# Minibinder substitutions against a cyclic nucleotide-binding domain

A lone methionine sits among the strands and loops of this site, in a neighbourhood of valines and charged residues. The target is a cyclic nucleotide-binding domain-containing protein from Actinomycetota, and the binder is an 87-residue miniprotein. Every structure and binding verdict here comes from computation, not experiment.

Target sequence: MTKRPDILATIRAIPLFRDCTDDELRQIDSVADEVSMPAGRALVRQGELGREFVVIVDGEVSVERDGEVVATLGAGAHFGELALLVDHPRNATVVAATDLRLEVIDRRGFQNLLDNSPHLTKNLLHSLARRLSELDDNVSGS

Starting binder: ETVYFKFRGRYWEVDDRDVDEDGEIRLRRIRSRRRRNRKAYLVLKNGKRYLELENDNGEYRVFEIEEDEDGNVVARLYEDDDADFFR

The predicted pose of the binder on its target:
């Protein structure tokens, strides 16, 4: 017998949401849309303004910058938060490498989560700080 | 066909036969998943959410899903012969 999908269990399995309380998980669920995308479809294009925070529930995407694939992201990965935080054009194109299932949160919902989900906010901050530290090492050569 | 989907954290039920003269369906929120109906997933394009529904003739039509100023959710018929829409 196939068990009914538990949306909170699906969300809880995503690393970004790992230390969130049940109340925080319900808030995340309360602003999320369930989206599918066929393989080959571009989800975001480099240079466009971002409107959504995206979490991959199932499938894989290719991340392309300046026409070259620079990364592949799979289930549990997320993207789009930088463009929402600083209102900056997308720095990469994201293409469905397989059929996808996604949880999608628009700008208003994302702001609501930042205001009301401190464990999520802390985890996101750590993720961004780690990414910044890696870029700073590359640029400065220090 | 009657399907359900998740939008803004809630489940909504939609039937393509309920489209009015203006190409609009005002959606009804449901408490939980409807196992009797097919679960549909929204398609994201340019920051908007769309849903394909099959009519009784087997033809697919595309509806934009949006929330109005009062918090009601509507499905608005989009140009249904645009073969490039989802590519």

All substitutions are in the binder. Each step is built on and compared with the working design, the best one so far.

## Step 1: F7L and F86Y

The predicted call on F7L with F86Y is much weaker binding. In the starting design, binder Phe7 rests against target Asp33, and the backbone of binder Phe86 hydrogen-bonds to target Arg41. The variant has no reliable placement, so its contacts are unknown.

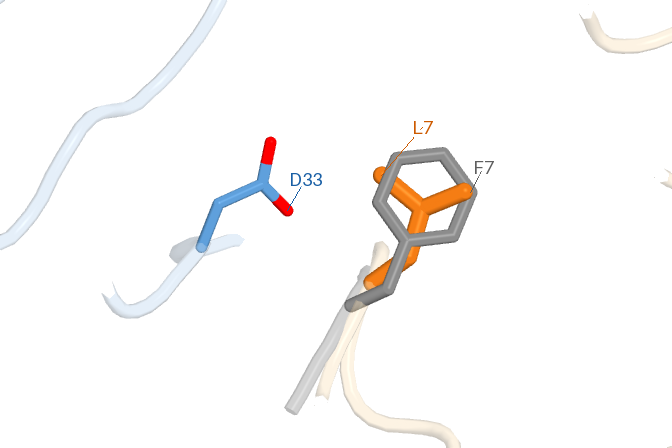
F7L beside target Asp33, with the old side chain gray, the new one orange and target residues blue. In every panel, a dashed line is a polar contact in that particular model; the description keeps to bonds found in a majority of the models.

## Step 2: F7L, R8F and L42F

For the F7L, R8F and L42F variant, predicted affinity declines steeply. Besides changing Phe7, it removes the charge that pairs binder Arg8 with target Asp106. It also enlarges binder Leu42, whose backbone bonds to target Glu34 and Ser36. No dependable complex emerges.

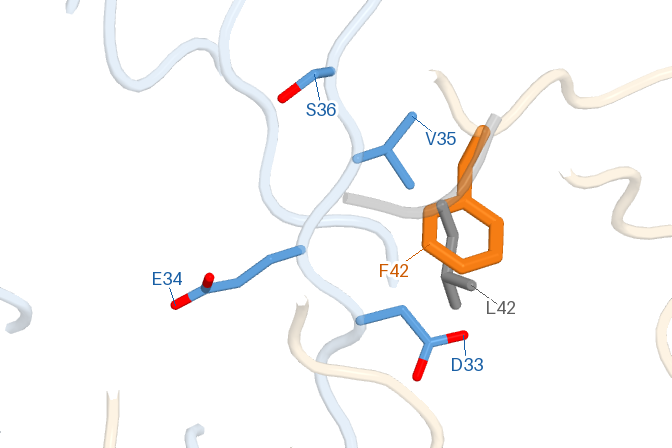
L42F with target Asp33, Glu34, Val35 and Ser36.

## Step 3: R8Y and G9D

With R8Y and G9D in place, the binder is predicted to fall far below the working design, and its position is uncertain. Tyrosine cannot replace the salt bridge to target Asp106. Binder Gly9 skims target Asp29 through Asp33, where an aspartate may be both crowded and repelled.

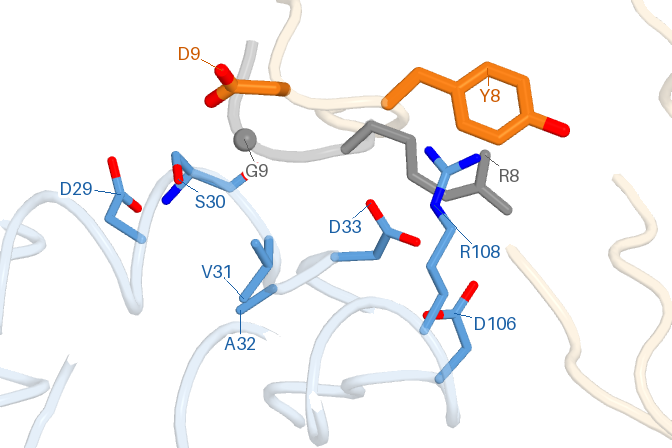
G9D and R8Y near target Asp29 through Asp33, Asp106 and Arg108.

## Step 4: Y41R, L44M and G47S

Together, Y41R, L44M and G47S are predicted to enhance binding. On the binder's third strand, Leu44 lies against target Glu52, whereas Met44 reaches target Val35, Leu43 and Val54. A flexible, nonpolar chain plausibly suits that greasy patch, though its effect is not isolated.

In the preceding loop, binder Arg41 gives up the tyrosine's contacts with target Glu34 and Arg101, touching Ser36 and Pro38 close to the target's own positive Arg41. Binder Ser47, like the glycine, only grazes target Glu52. All three substitutions carry forward.

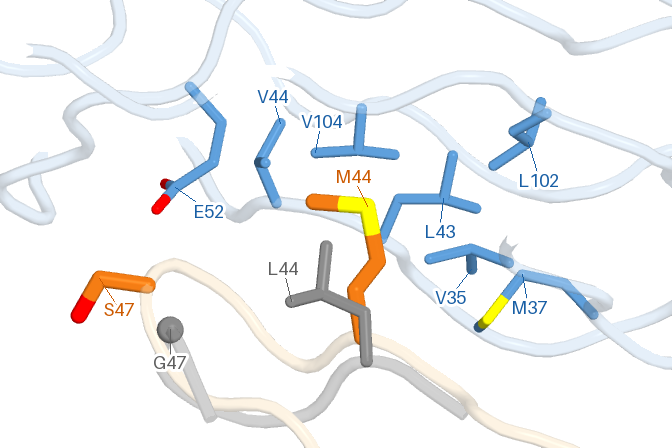
L44M and G47S with target Val35, Met37, Leu43, Glu52 and Val104.

## Step 5: E52H and F85Y

For the E52H and F85Y variant, predicted affinity declines. Binder Glu52, on the fourth strand, forms a salt bridge with target Arg41, while histidine finds no steady partner. Binder Tyr85 keeps the phenylalanine's contacts with that arginine but leaves target Met37. Either loss could matter.

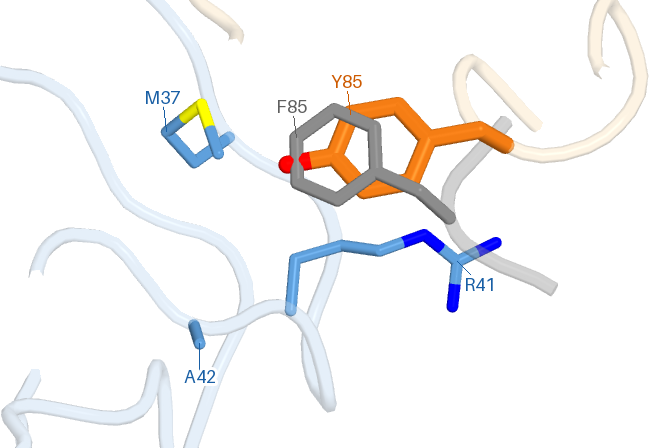
F85Y with target Met37, Arg41 and Ala42.

## Step 6: R33N, L42M and N46D

With R33N, L42M and N46D in place, the binder is expected to underperform the working design. Binder Asn33 loses the arginine's salt bridge to target Glu34, and binder Met42 retains the backbone bond to target Ser36. Binder Asp46 drops the asparagine's links to target Leu43, Arg45 and Glu48, perhaps because Glu48 repels it.

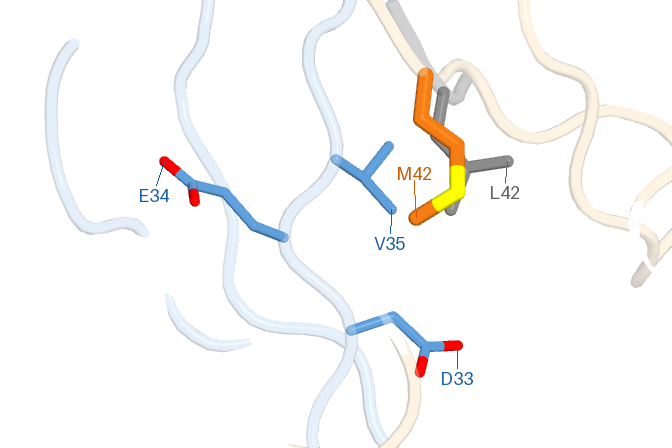
L42M with target Asp33, Glu34 and Val35.

## Step 7: V3L and R10K

The predicted call on V3L with R10K is stronger binding. Binder position 3 has no steady target contact before or after, and Lys10 loses the arginine's faint touch on target Ser30, so direct contacts do not explain the gain. Elsewhere, binder Lys39 replaces binder Arg33 as the partner of target Glu34, and binder Leu42 settles against target Val35. Both substitutions join the working design.

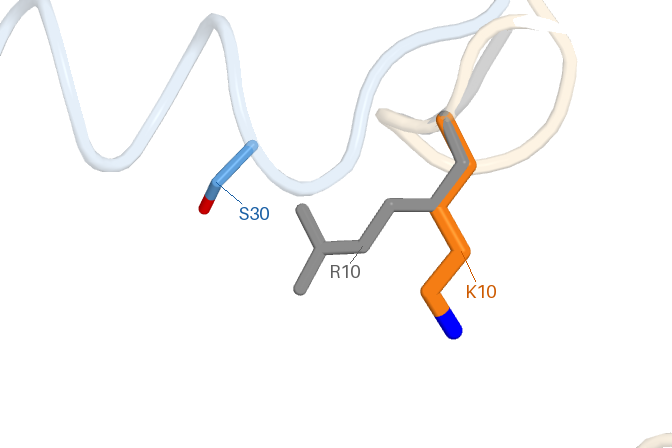
R10K near target Ser30.

## Step 8: F7K, G9F and K39H

For the F7K, G9F and K39H variant, predicted affinity drops sharply, with no credible pose. Binder Gly9 bonds backbone to backbone with target Ala32, an approach that may leave no room for a ring. The other changes remove the aromatic side chain on target Asp33 and the lysine paired with target Glu34.

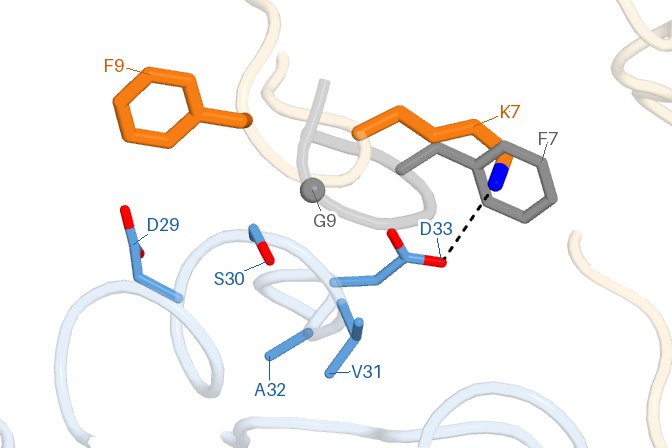
G9F and F7K along target Asp29 through Asp33.

## Step 9: R41Y and M44F

With R41Y and M44F in place, the binder is predicted to trail the working design badly. Binder Tyr41 regains contacts with target Glu34, Ser36 and Arg101. Binder Phe44 keeps the methionine's contacts with target Val35, Leu43 and Val104 but misses Val54. Binder Asn46 also loses its bonds to the target backbone, so the rigid ring may hold this region away.

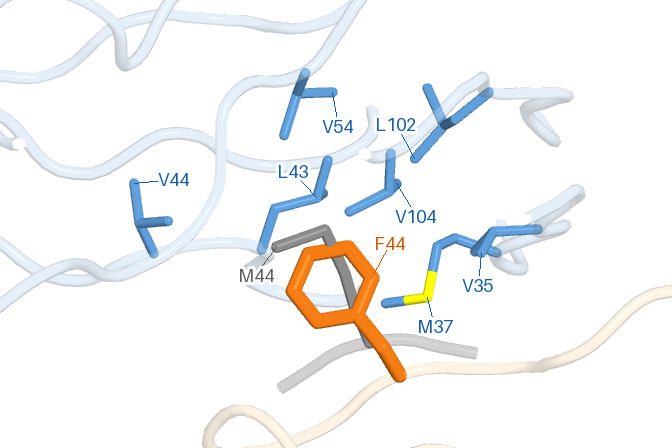
M44F with target Val35, Leu43, Val54 and Val104.

## Step 10: Y11R and K39R

Y11R with K39R is predicted to reduce binding greatly. Binder Tyr11 only brushes target Glu34, while binder Lys39 forms a salt bridge with it. Neither arginine makes a lasting contact, so keeping a charge does not guarantee keeping its pairing.

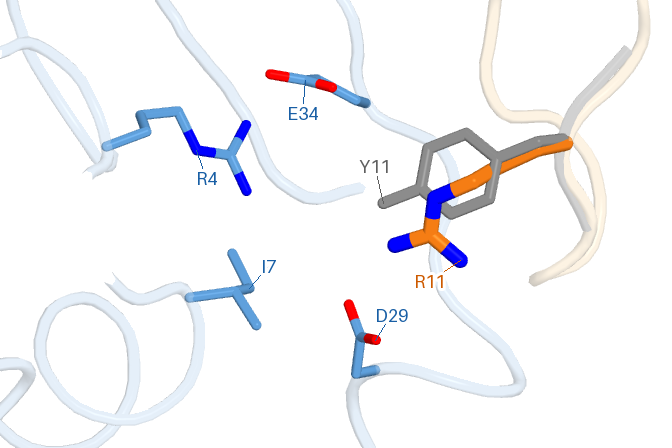
Y11R with target Arg4, Ile7, Asp29 and Glu34.

## Step 11: L42V and M44T

For the L42V and M44T variant, predicted affinity falls steeply and the docking is unresolved. Binder Leu42 and Met44 both lean on target Val35. Their shorter, branched replacements may not reach the nonpolar surface.

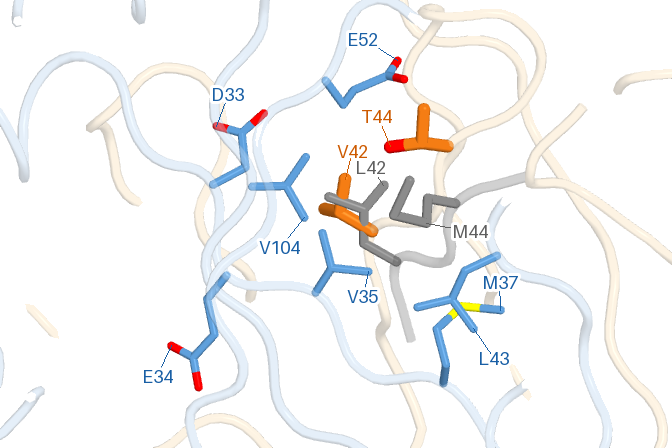
M44T and L42V with target Glu34, Val35, Leu43 and Val104.

## Step 12: R8L, R49M and E52L

With R8L, R49M and E52L in place, modelled binding is far below that of the working design. Binder Leu8 keeps the backbone bond to target Asp33 but cannot pair with Asp106. Binder Met49 trades salt bridges with target Asp33 and Glu52 for contact with Val35, and binder Leu52 abandons target Arg41. Added nonpolar surface seems a poor exchange for these charge pairs.

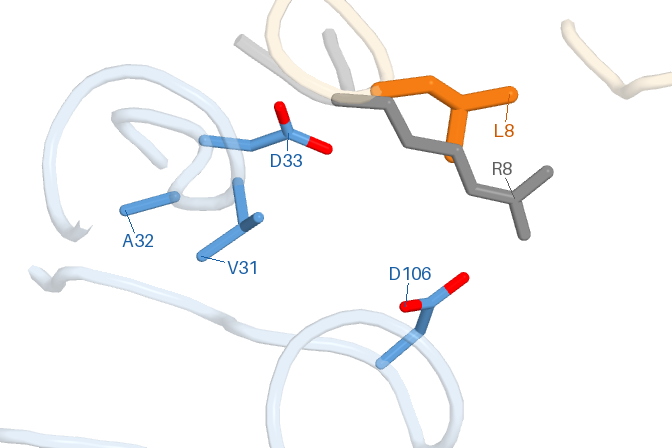
R8L with target Val31, Ala32, Asp33 and Asp106.

## Step 13: K6R, F7Y and M44E

The predicted call on K6R, F7Y and M44E is a large loss of binding, with no trustworthy pose. Binder Lys6 pairs with target Asp29 and bonds to the backbone of Glu34. Arginine keeps its charge, and tyrosine keeps the ring at position 7. The harshest change chemically is glutamate facing the target's nonpolar patch, but blame cannot be assigned.

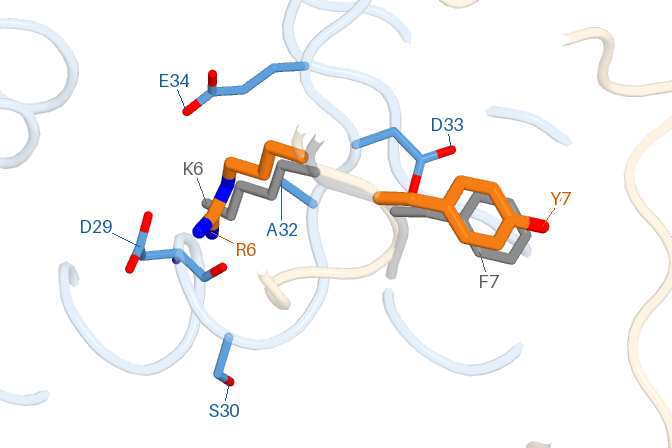
K6R and F7Y, laid onto the earlier design's pose, with target Asp29, Asp33 and Glu34.

## Step 14: F7M and R8M

For the F7M and R8M variant, expected affinity declines heavily, and the binder's placement is again uncertain. Methionine offers neither a flat ring against target Asp33 nor a charge for target Asp106.

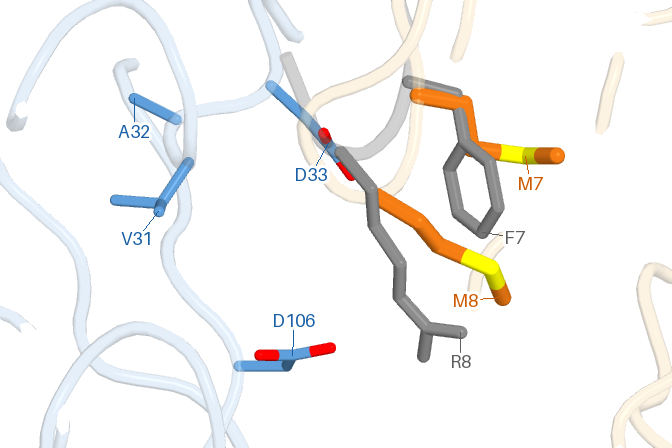
R8M and F7M with target Val31, Ala32, Asp33 and Asp106.

## Step 15: M44H and E52R

With M44H and E52R in place, the binder is predicted to do far worse than the working design, and its pose shifts. The more polar binder His44 leaves the target's valines and Leu43 for Met37. Binder Arg52 reverses the charge that pairs with target Arg41 and finds no stable contact.

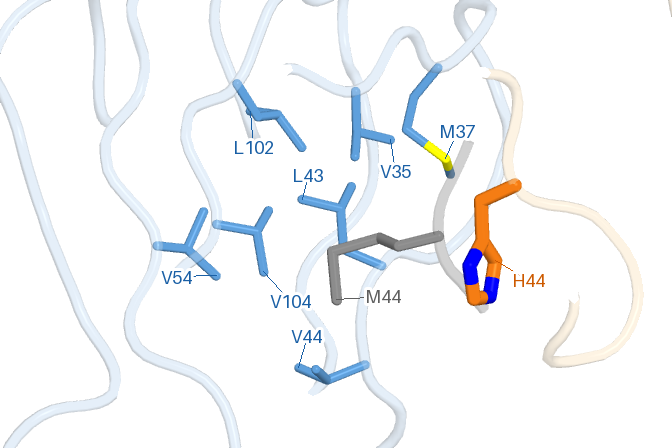
M44H with target Val35, Met37, Leu43, Val54 and Val104.

## Step 16: K39E, V43K and R87M

K39E, V43K and R87M are predicted to weaken binding greatly. Binder Glu39 sets a like charge beside target Glu34, probably turning attraction into repulsion. Binder Lys43 extends the valine's contact with target Met37 to Ser36 and Pro38, while binder Met87 loses the backbone bond to target Arg45.

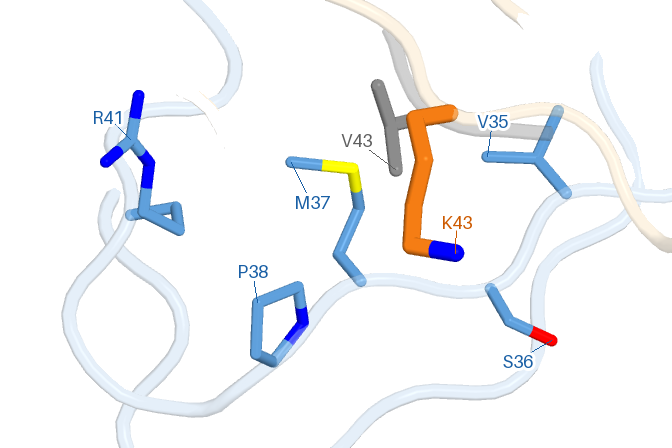
V43K with target Ser36, Met37, Pro38 and Arg41.

## Step 17: R8N and M44L

For the R8N and M44L variant, predicted affinity declines sharply. Binder Asn8 holds the backbone bond to target Asp33 but loses the salt bridge to Asp106. Binder Leu44 returns to target Glu52 and leaves the nonpolar patch, suggesting that shape matters there as well as greasiness.

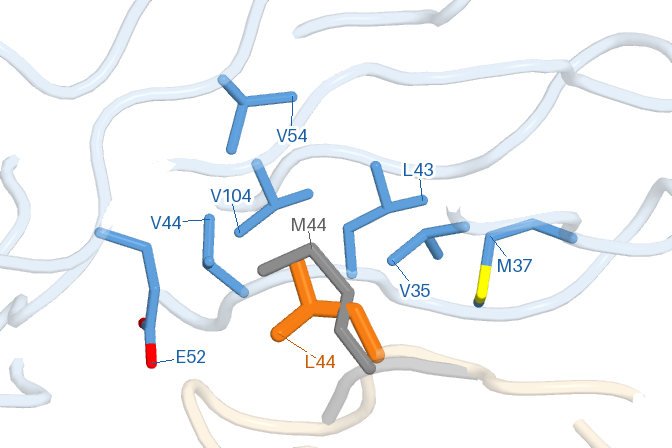
M44L with target Val35, Leu43, Glu52, Val54 and Val104.

## Step 18: S47G and E52S

With S47G and E52S in place, the binder is predicted to underperform the working design. Binder position 47 barely meets the target either way. Binder Ser52 loses the salt bridge to target Arg41, the likelier cause, although binder Met44 also slips off target Val54.

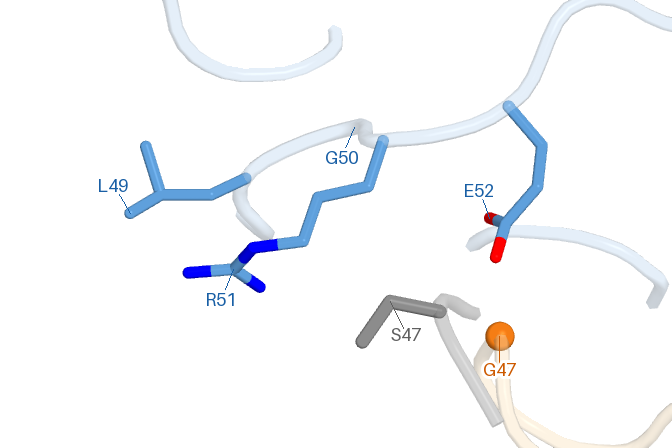
S47G with target Leu49, Gly50, Arg51 and Glu52.

## The resulting design

The best design is the one from step 7, carrying V3L, R10K, Y41R, L44M and G47S. It has a confidently modelled interface and is predicted to bind far better than the start.

Final binder: ETLYFKFRGKYWEVDDRDVDEDGEIRLRRIRSRRRRNRKARLVMKNSKRYLELENDNGEYRVFEIEEDEDGNVVARLYEDDDADFFR

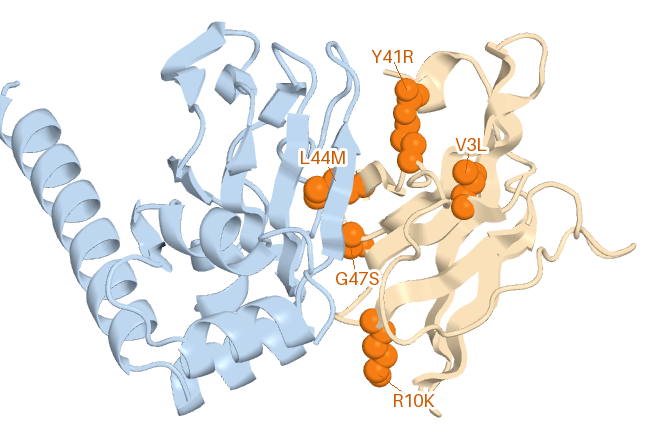
The whole final complex, with the target pale blue, the binder pale orange and side chains that differ from the start as orange spheres.

## What this target wants

The predictions favor a binder that lies along target Ala32 through Ser36, making backbone hydrogen bonds from binder Lys6, Arg8, Gly9 and Leu42. They favor a long, flexible, nonpolar side chain at binder position 44, where methionine covers target Val35, Leu43, Val54 and Val104. Beside it, binder Leu42 and Val43 meet target Val35 and Met37, and a neutral Asn46 holds the target loop around Arg45.

Around this core, the favored charges are complementary. Binder Lys6 pairs with target Asp29, Arg8 with Asp106, Lys39 with Glu34, and Arg49 with Asp33 and Glu52. The binder's own Glu52 pairs with target Arg41.

Every variant replacing binder Phe7 or Gly9 lacks a reliable pose, so phenylalanine and glycine are the safer choices there. Substitutions always come in groups, so these preferences remain inferences. The predictions favor keeping the salt bridges, keeping new acids away from the target's acidic residues, and avoiding short, rigid or polar side chains at binder position 44.